User: The target is a bacterial DUF4258 domain-containing protein: MKVILRPHLKIRLKERKIPQKYPEIIVISPENKYLDTETNHQIVVKKLVYNEKLRPMVVSYDIIDSTIQIITIHPISEQEIQNKLNRKRWIKNEEN

The starting nanobody is: EVQLVESGGGLVKPGGSLRLSCAASGFTISGYTMAWFRQAPGKEREFVSAIFTDGATLYVDSVKGRFTISRDNAKNSLYLQMNSLRAEDTAVYYCAALSFSAYSNSLLTYWGQGTLVTVSS

Predicted structure:
């Protein structure tokens, strides 16, 4: 069991009114997976209800010694996803 | 030592049913999100279903209405009732225990060895 201490995801989830289960749901059941070519972070996206609308939610994470370390969680627009793909910031061909 | 041991797989005809079990040892499942994943030949492992610590459930769309996840904390066991089985459900099924800590921003995972389900006419 590996634990990596990062401050404040619980606080940020509360501040942004993101349900506490969302990071887990998105990581375990993603609809899309990408690699962030600038940070080398894993990117996972799933449409979930946020602010009473179904919209894409993105988690970025890193893998450290078989532990998934969640870096960010936030809503993202379809336009922003497409922009990242067009600029090759995110690519689909990275293996887990 | 933490272990998850799946059982209940087998050969079944389309439209049939199976019940998978996952016995946990070395930890108590009540503090974990418990989940089933599956891996079909030549494919990547995919999410099937989860049951959260508060009892809420989540299913991949292709199994909704056919599969039911449940847990028995007293027996330290997780179950998957699979009804109306289809050829597409053929896979090795894995039990997983997941502990997300918003304090540490980390997702701890334990995995079982898998049990094979074959759906064939």
């Amino acid at each position: 069991m590996k634990v990596i201490l990062r401050p404040h995801l619980k606080i940020r989830l509360k501040e942004r009114k993101i349900p506490q289960k969302y990071p887990e749901i998105i990581v375990i059941s993603p609809e899309n997976k990408y690699l962030d070519t600038e940070t080398n972070h894993q990117i996972v996206v799933k449409k979930l209800v946020y602010n009473e609308k179904l919209r894409p939610m993105v988690v970025s994470y890193d893998i450290i010694d078989s532990t998934i370390q969640i870096i960010t969680i936030h809503p993202i627009s379809e336009q922003e996803i497409q922009n990242k793909l067009n600029r090759k910031r995110w690519i689909k061909n990275e293996e887990n | 030592e933490v272990q998850l041991v799946e059982s209940g797989g087998g050969l079944v005809k389309p439209g049939g049913s199976l019940r998978l079990s996952c016995a946990a040892s070395g930890f108590t499942i009540s503090g974990y999100t418990m989940a089933w994943f599956r891996q079909a030949p030549g494919k990547e492992r995919e999410f099937v279903s989860a049951i959260f610590t508060d009892g809420a459930t989540l299913y991949v769309d292709s199994v909704k209405g056919r599969f039911t996840i449940s847990r028995d904390n007293a027996k330290n066991s997780l179950y998957l009732q699979m009804n109306s089985l289809r050829a597409e459900d053929t896979a090795v099924y894995y039990c997983a225990a997941l502990s997300f800590s918003a304090y540490s921003n980390s997702l701890l995972t334990y995995w079982g060895q898998g049990t094979l389900v074959t759906v064939s006419s």

How does it sit?

Expert: Its CDR3 loop lies against a target strand, with Asn105 and Leu107 making backbone hydrogen bonds to target Ile70 and Ile68. Nanobody Thr33, Phe47, Phe52, Asp54 and Leu58 cover the target's helical stretch from Lys21 to Ile28. Numbering runs sequentially along each chain. All structures and outcomes here are computed rather than measured, and real binding may differ.

User: What does changing the nanobody's serine 106 to proline do?

Expert: Ser106 only grazes target Thr67 and Ile68. Predicted binding is greatly reduced, with no reliable pose. Proline may distort the backbone between the two residues that pair with the strand.

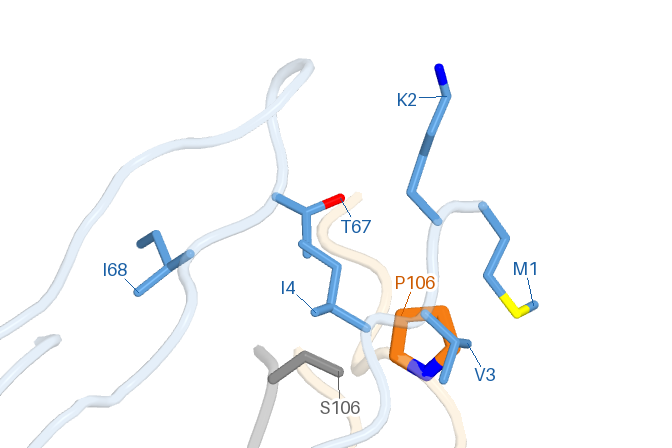
Serine 106 (gray) to proline (orange), overlaid on the earlier pose near target Thr67 and Ile68 (blue). Only one of the repeated predictions is pictured each time, with dashes for its possible hydrogen bonds; the text goes by what most predictions agree on, which may be fewer bonds.

User: And alanine 102 to valine with serine 104 to valine?

Expert: Ala102 rests on target Lys10, and Ser104 brushes target Ile4. Predicted binding is essentially unchanged. Val102 adds packing and a backbone hydrogen bond with target Leu9, and Val104 skims target Gln69, without evident net benefit.

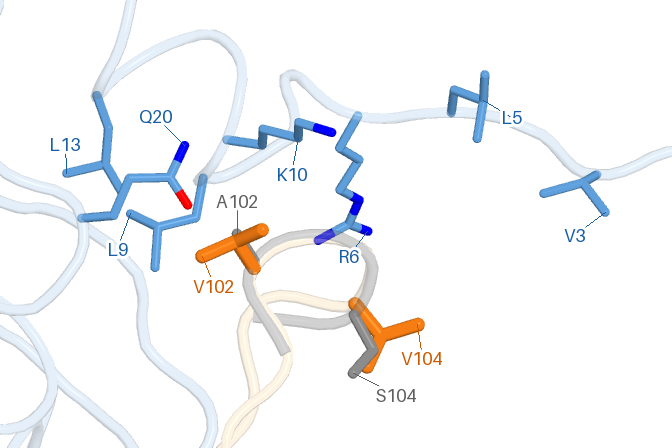
Alanine 102 and serine 104 to valine, near target Leu9 and Lys10.

User: Serine 104 to isoleucine?

Expert: This replaces the same light touch on target Ile4, and the design scores level with the start. Ile104 hardly reaches target Gln69, so it probably buries little surface.

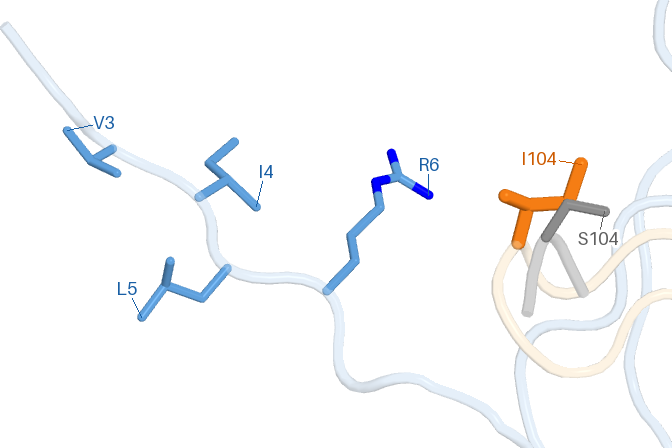
Serine 104 to isoleucine, beside target Val3 through Arg6.

User: Phenylalanine 52 to glutamine with asparagine 105 to glutamine?

Expert: Phe52 covers target Lys21, Glu24 and Ile25, while Asn105 contacts target Leu9 and Ile70. This design is expected to be a much weaker binder and cannot be placed confidently. Lost aromatic packing or the longer side chain at 105 could be responsible.

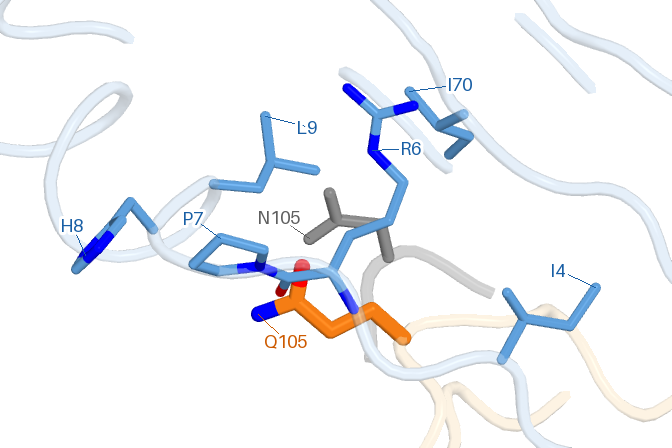
Asparagine 105 to glutamine, overlaid on the earlier pose near target Leu9 and Ile70.

User: What about serine 104 to tyrosine?

Expert: The serine has only its faint contact with target Ile4. Predicted binding stays about the same. Even tyrosine merely brushes target Gln69, suggesting that this position lies at the interface's edge.

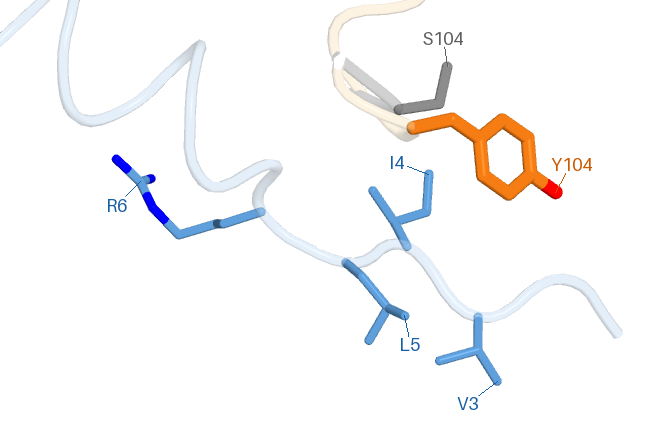
Serine 104 to tyrosine, beside target Val3 through Arg6.

User: Alanine 102 to valine with leucine 108 to aspartate?

Expert: Ala102 touches target Lys10, whereas Leu108 has no steady target partner. The pair scores far below the start, with no dependable pose. Val102 is tolerated in the earlier design, so suspicion falls on Asp108.

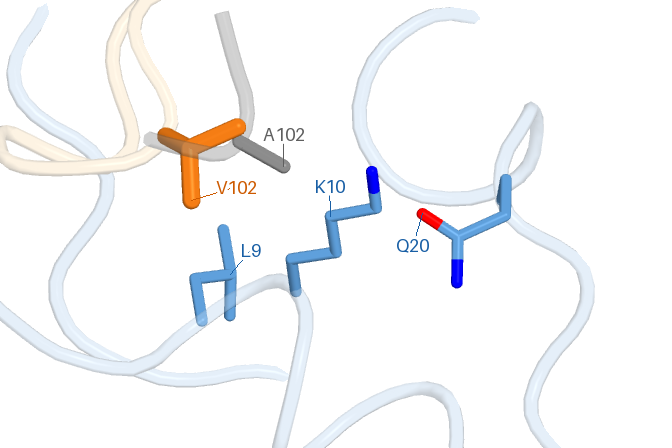
Alanine 102 to valine, overlaid on the earlier pose near target Leu9, Lys10 and Gln20.

User: And leucine 108 to histidine alone?

Expert: Leu108 makes no consistent target contact. The substitution is expected to hurt badly and leaves the pose uncertain. Contacts do not explain this, though leucine might support the loop's own shape.

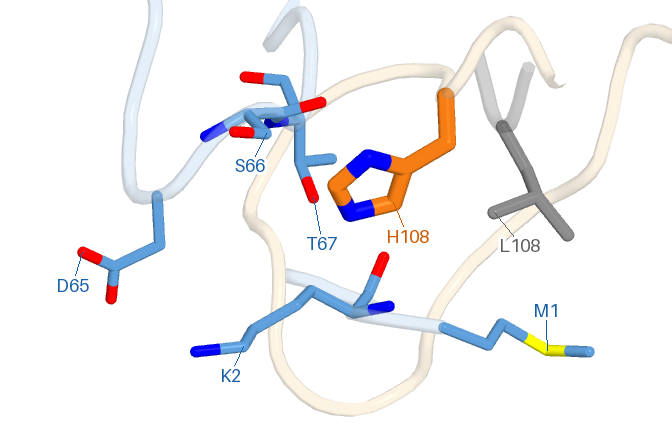
Leucine 108 to histidine, overlaid on the earlier pose near target Ser66 and Thr67.

User: Alanine 56 to glutamine with phenylalanine 100 to leucine?

Expert: Ala56 grazes target Lys21, and Phe100 sits among target Leu9, Pro23, Glu24 and Ile70. The design is predicted to bind more weakly, without a clear placement. Leucine may fit that largely hydrophobic patch less well, but Gln56 could also contribute.

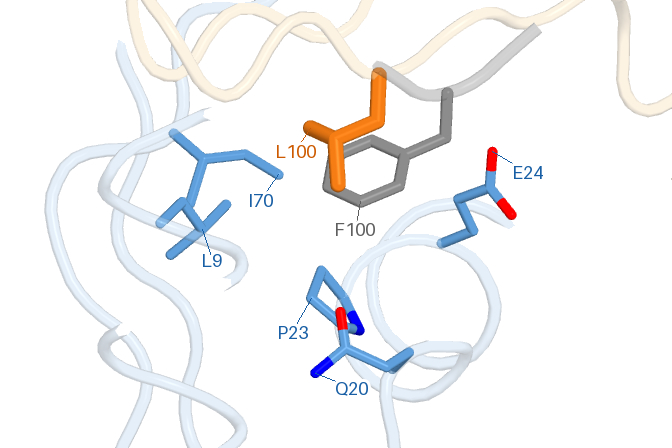
Phenylalanine 100 to leucine, among target Leu9, Pro23, Glu24 and Ile70.

User: Serine 106 to phenylalanine with leucine 107 to lysine?

Expert: Ser106 skims the target strand, while Leu107 nestles against target Val27 and Ile68. Predicted binding is reduced, and no convincing pose emerges. A charge on that hydrophobic surface is a plausible cause, as is extra bulk at 106.

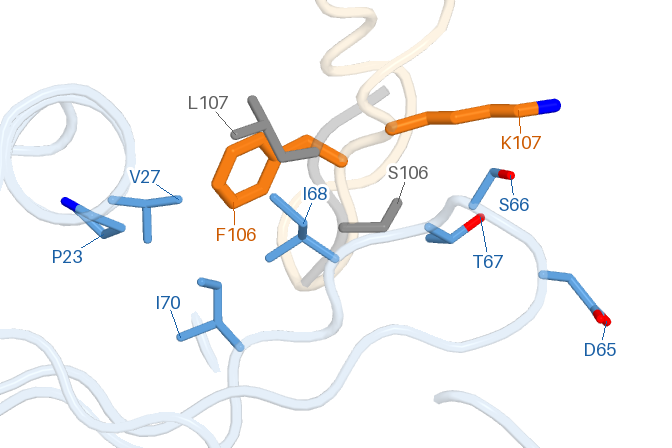
Serine 106 to phenylalanine and leucine 107 to lysine, near target Val27, Thr67 and Ile68.

User: Phenylalanine 52 to tyrosine with phenylalanine 100 to leucine?

Expert: Both rings press against target Glu24 and its neighbors. This design scores far below the start and has no trustworthy pose. The drop exceeds that of the other Leu100 design, hinting that tyrosine's hydroxyl is poorly accommodated, though neither substitution is isolated.

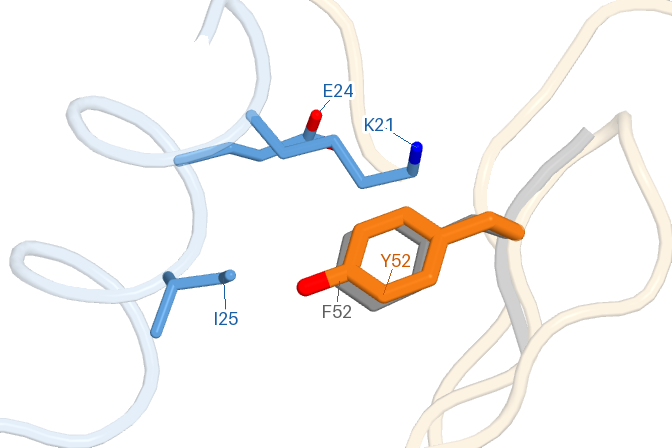
Phenylalanine 52 to tyrosine, overlaid on the earlier pose near target Lys21, Glu24 and Ile25.

User: Alanine 102 to leucine?

Expert: Alanine contacts only target Lys10. The leucine variant is predicted to bind more tightly and replaces the start as the working design. Leu102 packs against target Leu9, Lys10, Leu13 and Gln20, with backbone hydrogen bonds to the first two. Its longer side chain probably fills space that alanine and valine cannot reach.

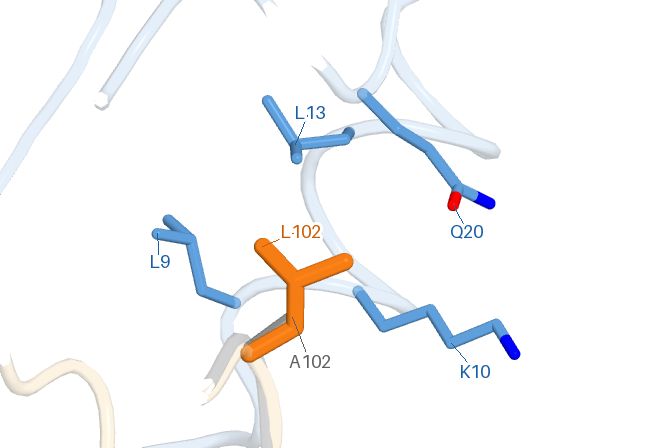
Alanine 102 to leucine, among target Leu9, Lys10, Leu13 and Gln20.

User: Threonine 33 to lysine with serine 104 to asparagine?

Expert: Thr33 hydrogen-bonds to target Glu24, and Ser104 now brushes target Gln69. Predicted binding is sharply reduced, with the pose unresolved. Since 104 tolerates other substitutions, the likelier cause is lysine, perhaps too long here despite its complementary charge.

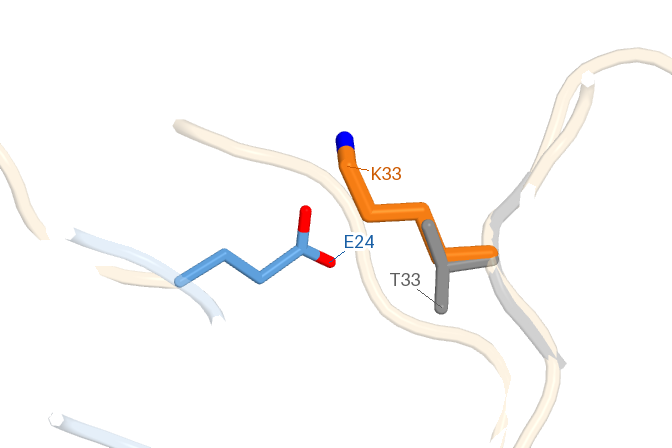
Threonine 33 to lysine, overlaid on the earlier pose beside target Glu24.

User: Asparagine 105 to leucine?

Expert: In the working design, Asn105's side chain hydrogen-bonds to the backbone of target Pro7 and Leu9. The substitution is expected to hurt. Leucine keeps the packing against target Leu9 and the backbone bond to target Ile70, but cannot form the amide's bonds. Leu102 also loses its bond to target Leu9, and Tyr103 its packing against target His8, so asparagine seems to organize the loop.

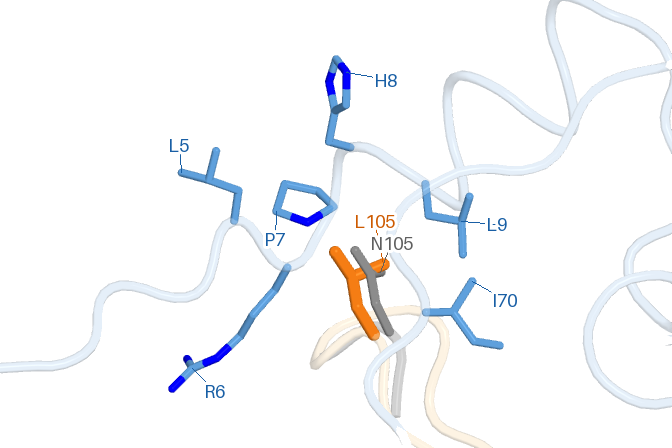
Asparagine 105 to leucine, near target Pro7, His8, Leu9 and Ile70.

User: Leucine 58 to tryptophan with leucine 102 to aspartate?

Expert: Leu58 lies on target Ile25, and Leu102 against the patch around target Leu9 and Leu13. The pair scores far below the working design and cannot be positioned reliably. Aspartate may be costly to bury, and tryptophan may crowd the helix.

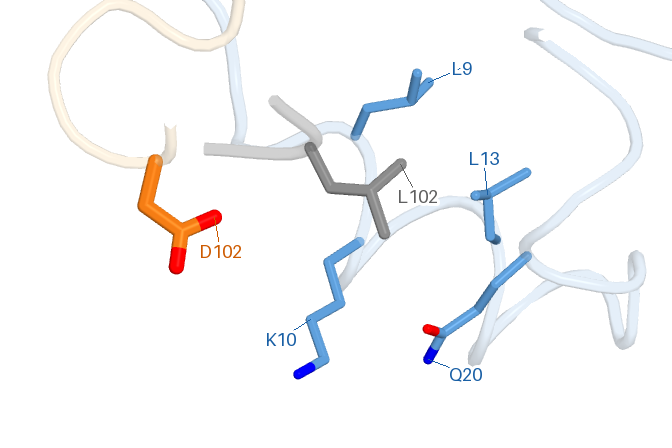
Leucine 102 to aspartate, overlaid on the earlier pose near target Leu9, Lys10 and Leu13.

User: Alanine 56 to aspartate with phenylalanine 100 to methionine?

Expert: Ala56 scarcely meets target Lys21, and Phe100 now contacts target Pro23, Glu24 and Ile70. Predicted binding is improved, so both substitutions join the working design. Asp56 forms a salt bridge with target Lys21, while Met100 keeps the ring's partners. The charge pair is a plausible explanation, but flexible methionine may also contribute.

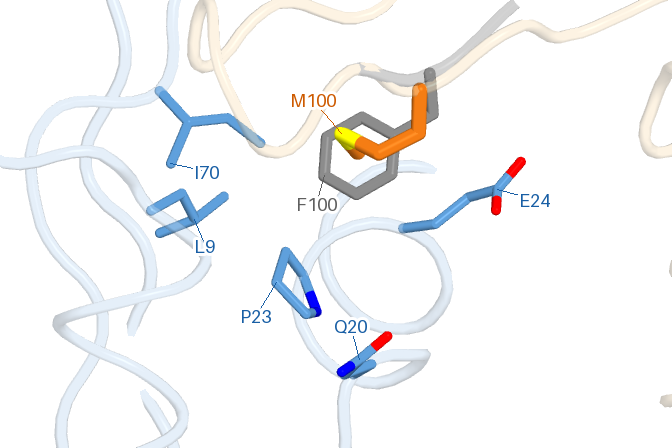
Phenylalanine 100 to methionine, near target Pro23, Glu24 and Ile70.

User: Leucine 98 to isoleucine?

Expert: Leu98 leans on target Ile28. This variant is expected to be a stronger binder and becomes the working design. Ile98 keeps that contact, and both it and Leu107 now reach target Glu24, while Met100 leaves target Pro23. Branching nearer the backbone may settle the loop against the helix.

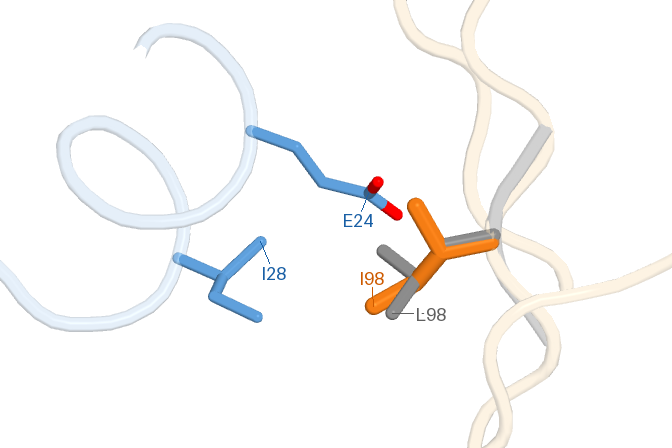
Leucine 98 to isoleucine, beside target Glu24 and Ile28.

User: Isoleucine 98 to aspartate with tyrosine 103 to leucine?

Expert: Ile98 contacts target Glu24 and Ile28. Tyr103 lies against target His8 and Lys10, its backbone hydrogen-bonding to the histidine. The design is predicted to bind far more weakly, with no settled pose. Aspartate may repel target Glu24, and losing the aromatic ring may cost packing.

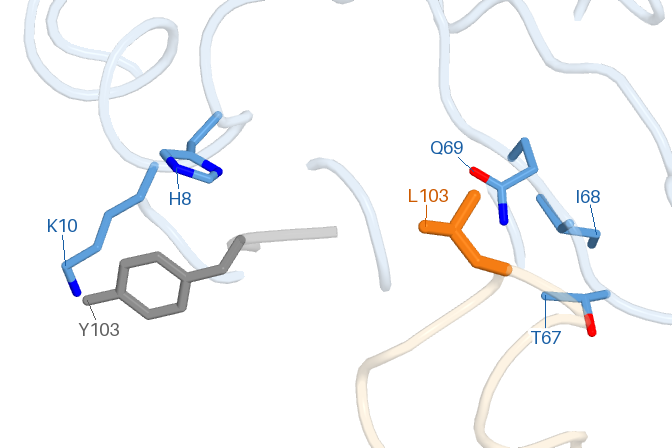
Tyrosine 103 to leucine, overlaid on the earlier pose near target His8 and Lys10.

User: Which design is best overall?

Expert: The one carrying Asp56, Ile98, Met100 and Leu102 scores far above the start and has a confidently predicted interface.

Its sequence is: EVQLVESGGGLVKPGGSLRLSCAASGFTISGYTMAWFRQAPGKEREFVSAIFTDGDTLYVDSVKGRFTISRDNAKNSLYLQMNSLRAEDTAVYYCAAISMSLYSNSLLTYWGQGTLVTVSS

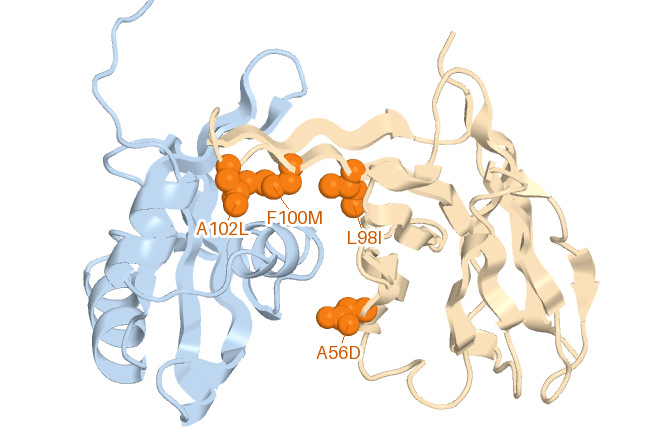
The final complex, with the target pale blue, the nanobody pale orange and side chains that differ from the start as orange spheres.

User: What does this target want from a binder?

Expert: The predictions favor well-fitted hydrophobic side chains in CDR3: leucine at 102 against target Leu9 and Leu13, isoleucine at 98 against target Ile28, methionine or phenylalanine at 100 against target Ile70, and leucine at 107 against target Val27 and Ile68. The best design also keeps Phe47, Phe52 and Leu58 along the helix, and Tyr103 on target His8.

Around that packing, they favor specific polar partners: Asn105 for the target backbone, Thr33 for target Glu24, and Asp54 and Asp56 for target Lys21. Position 104 appears permissive.

They argue against proline at 106, leucine at 105 and replacing Leu108, despite its lack of steady target contact. Less certainly, because the evidence comes from paired substitutions, they disfavor charges at 33, 98, 102 and 107, more polar residues at 52, and leucine at 100.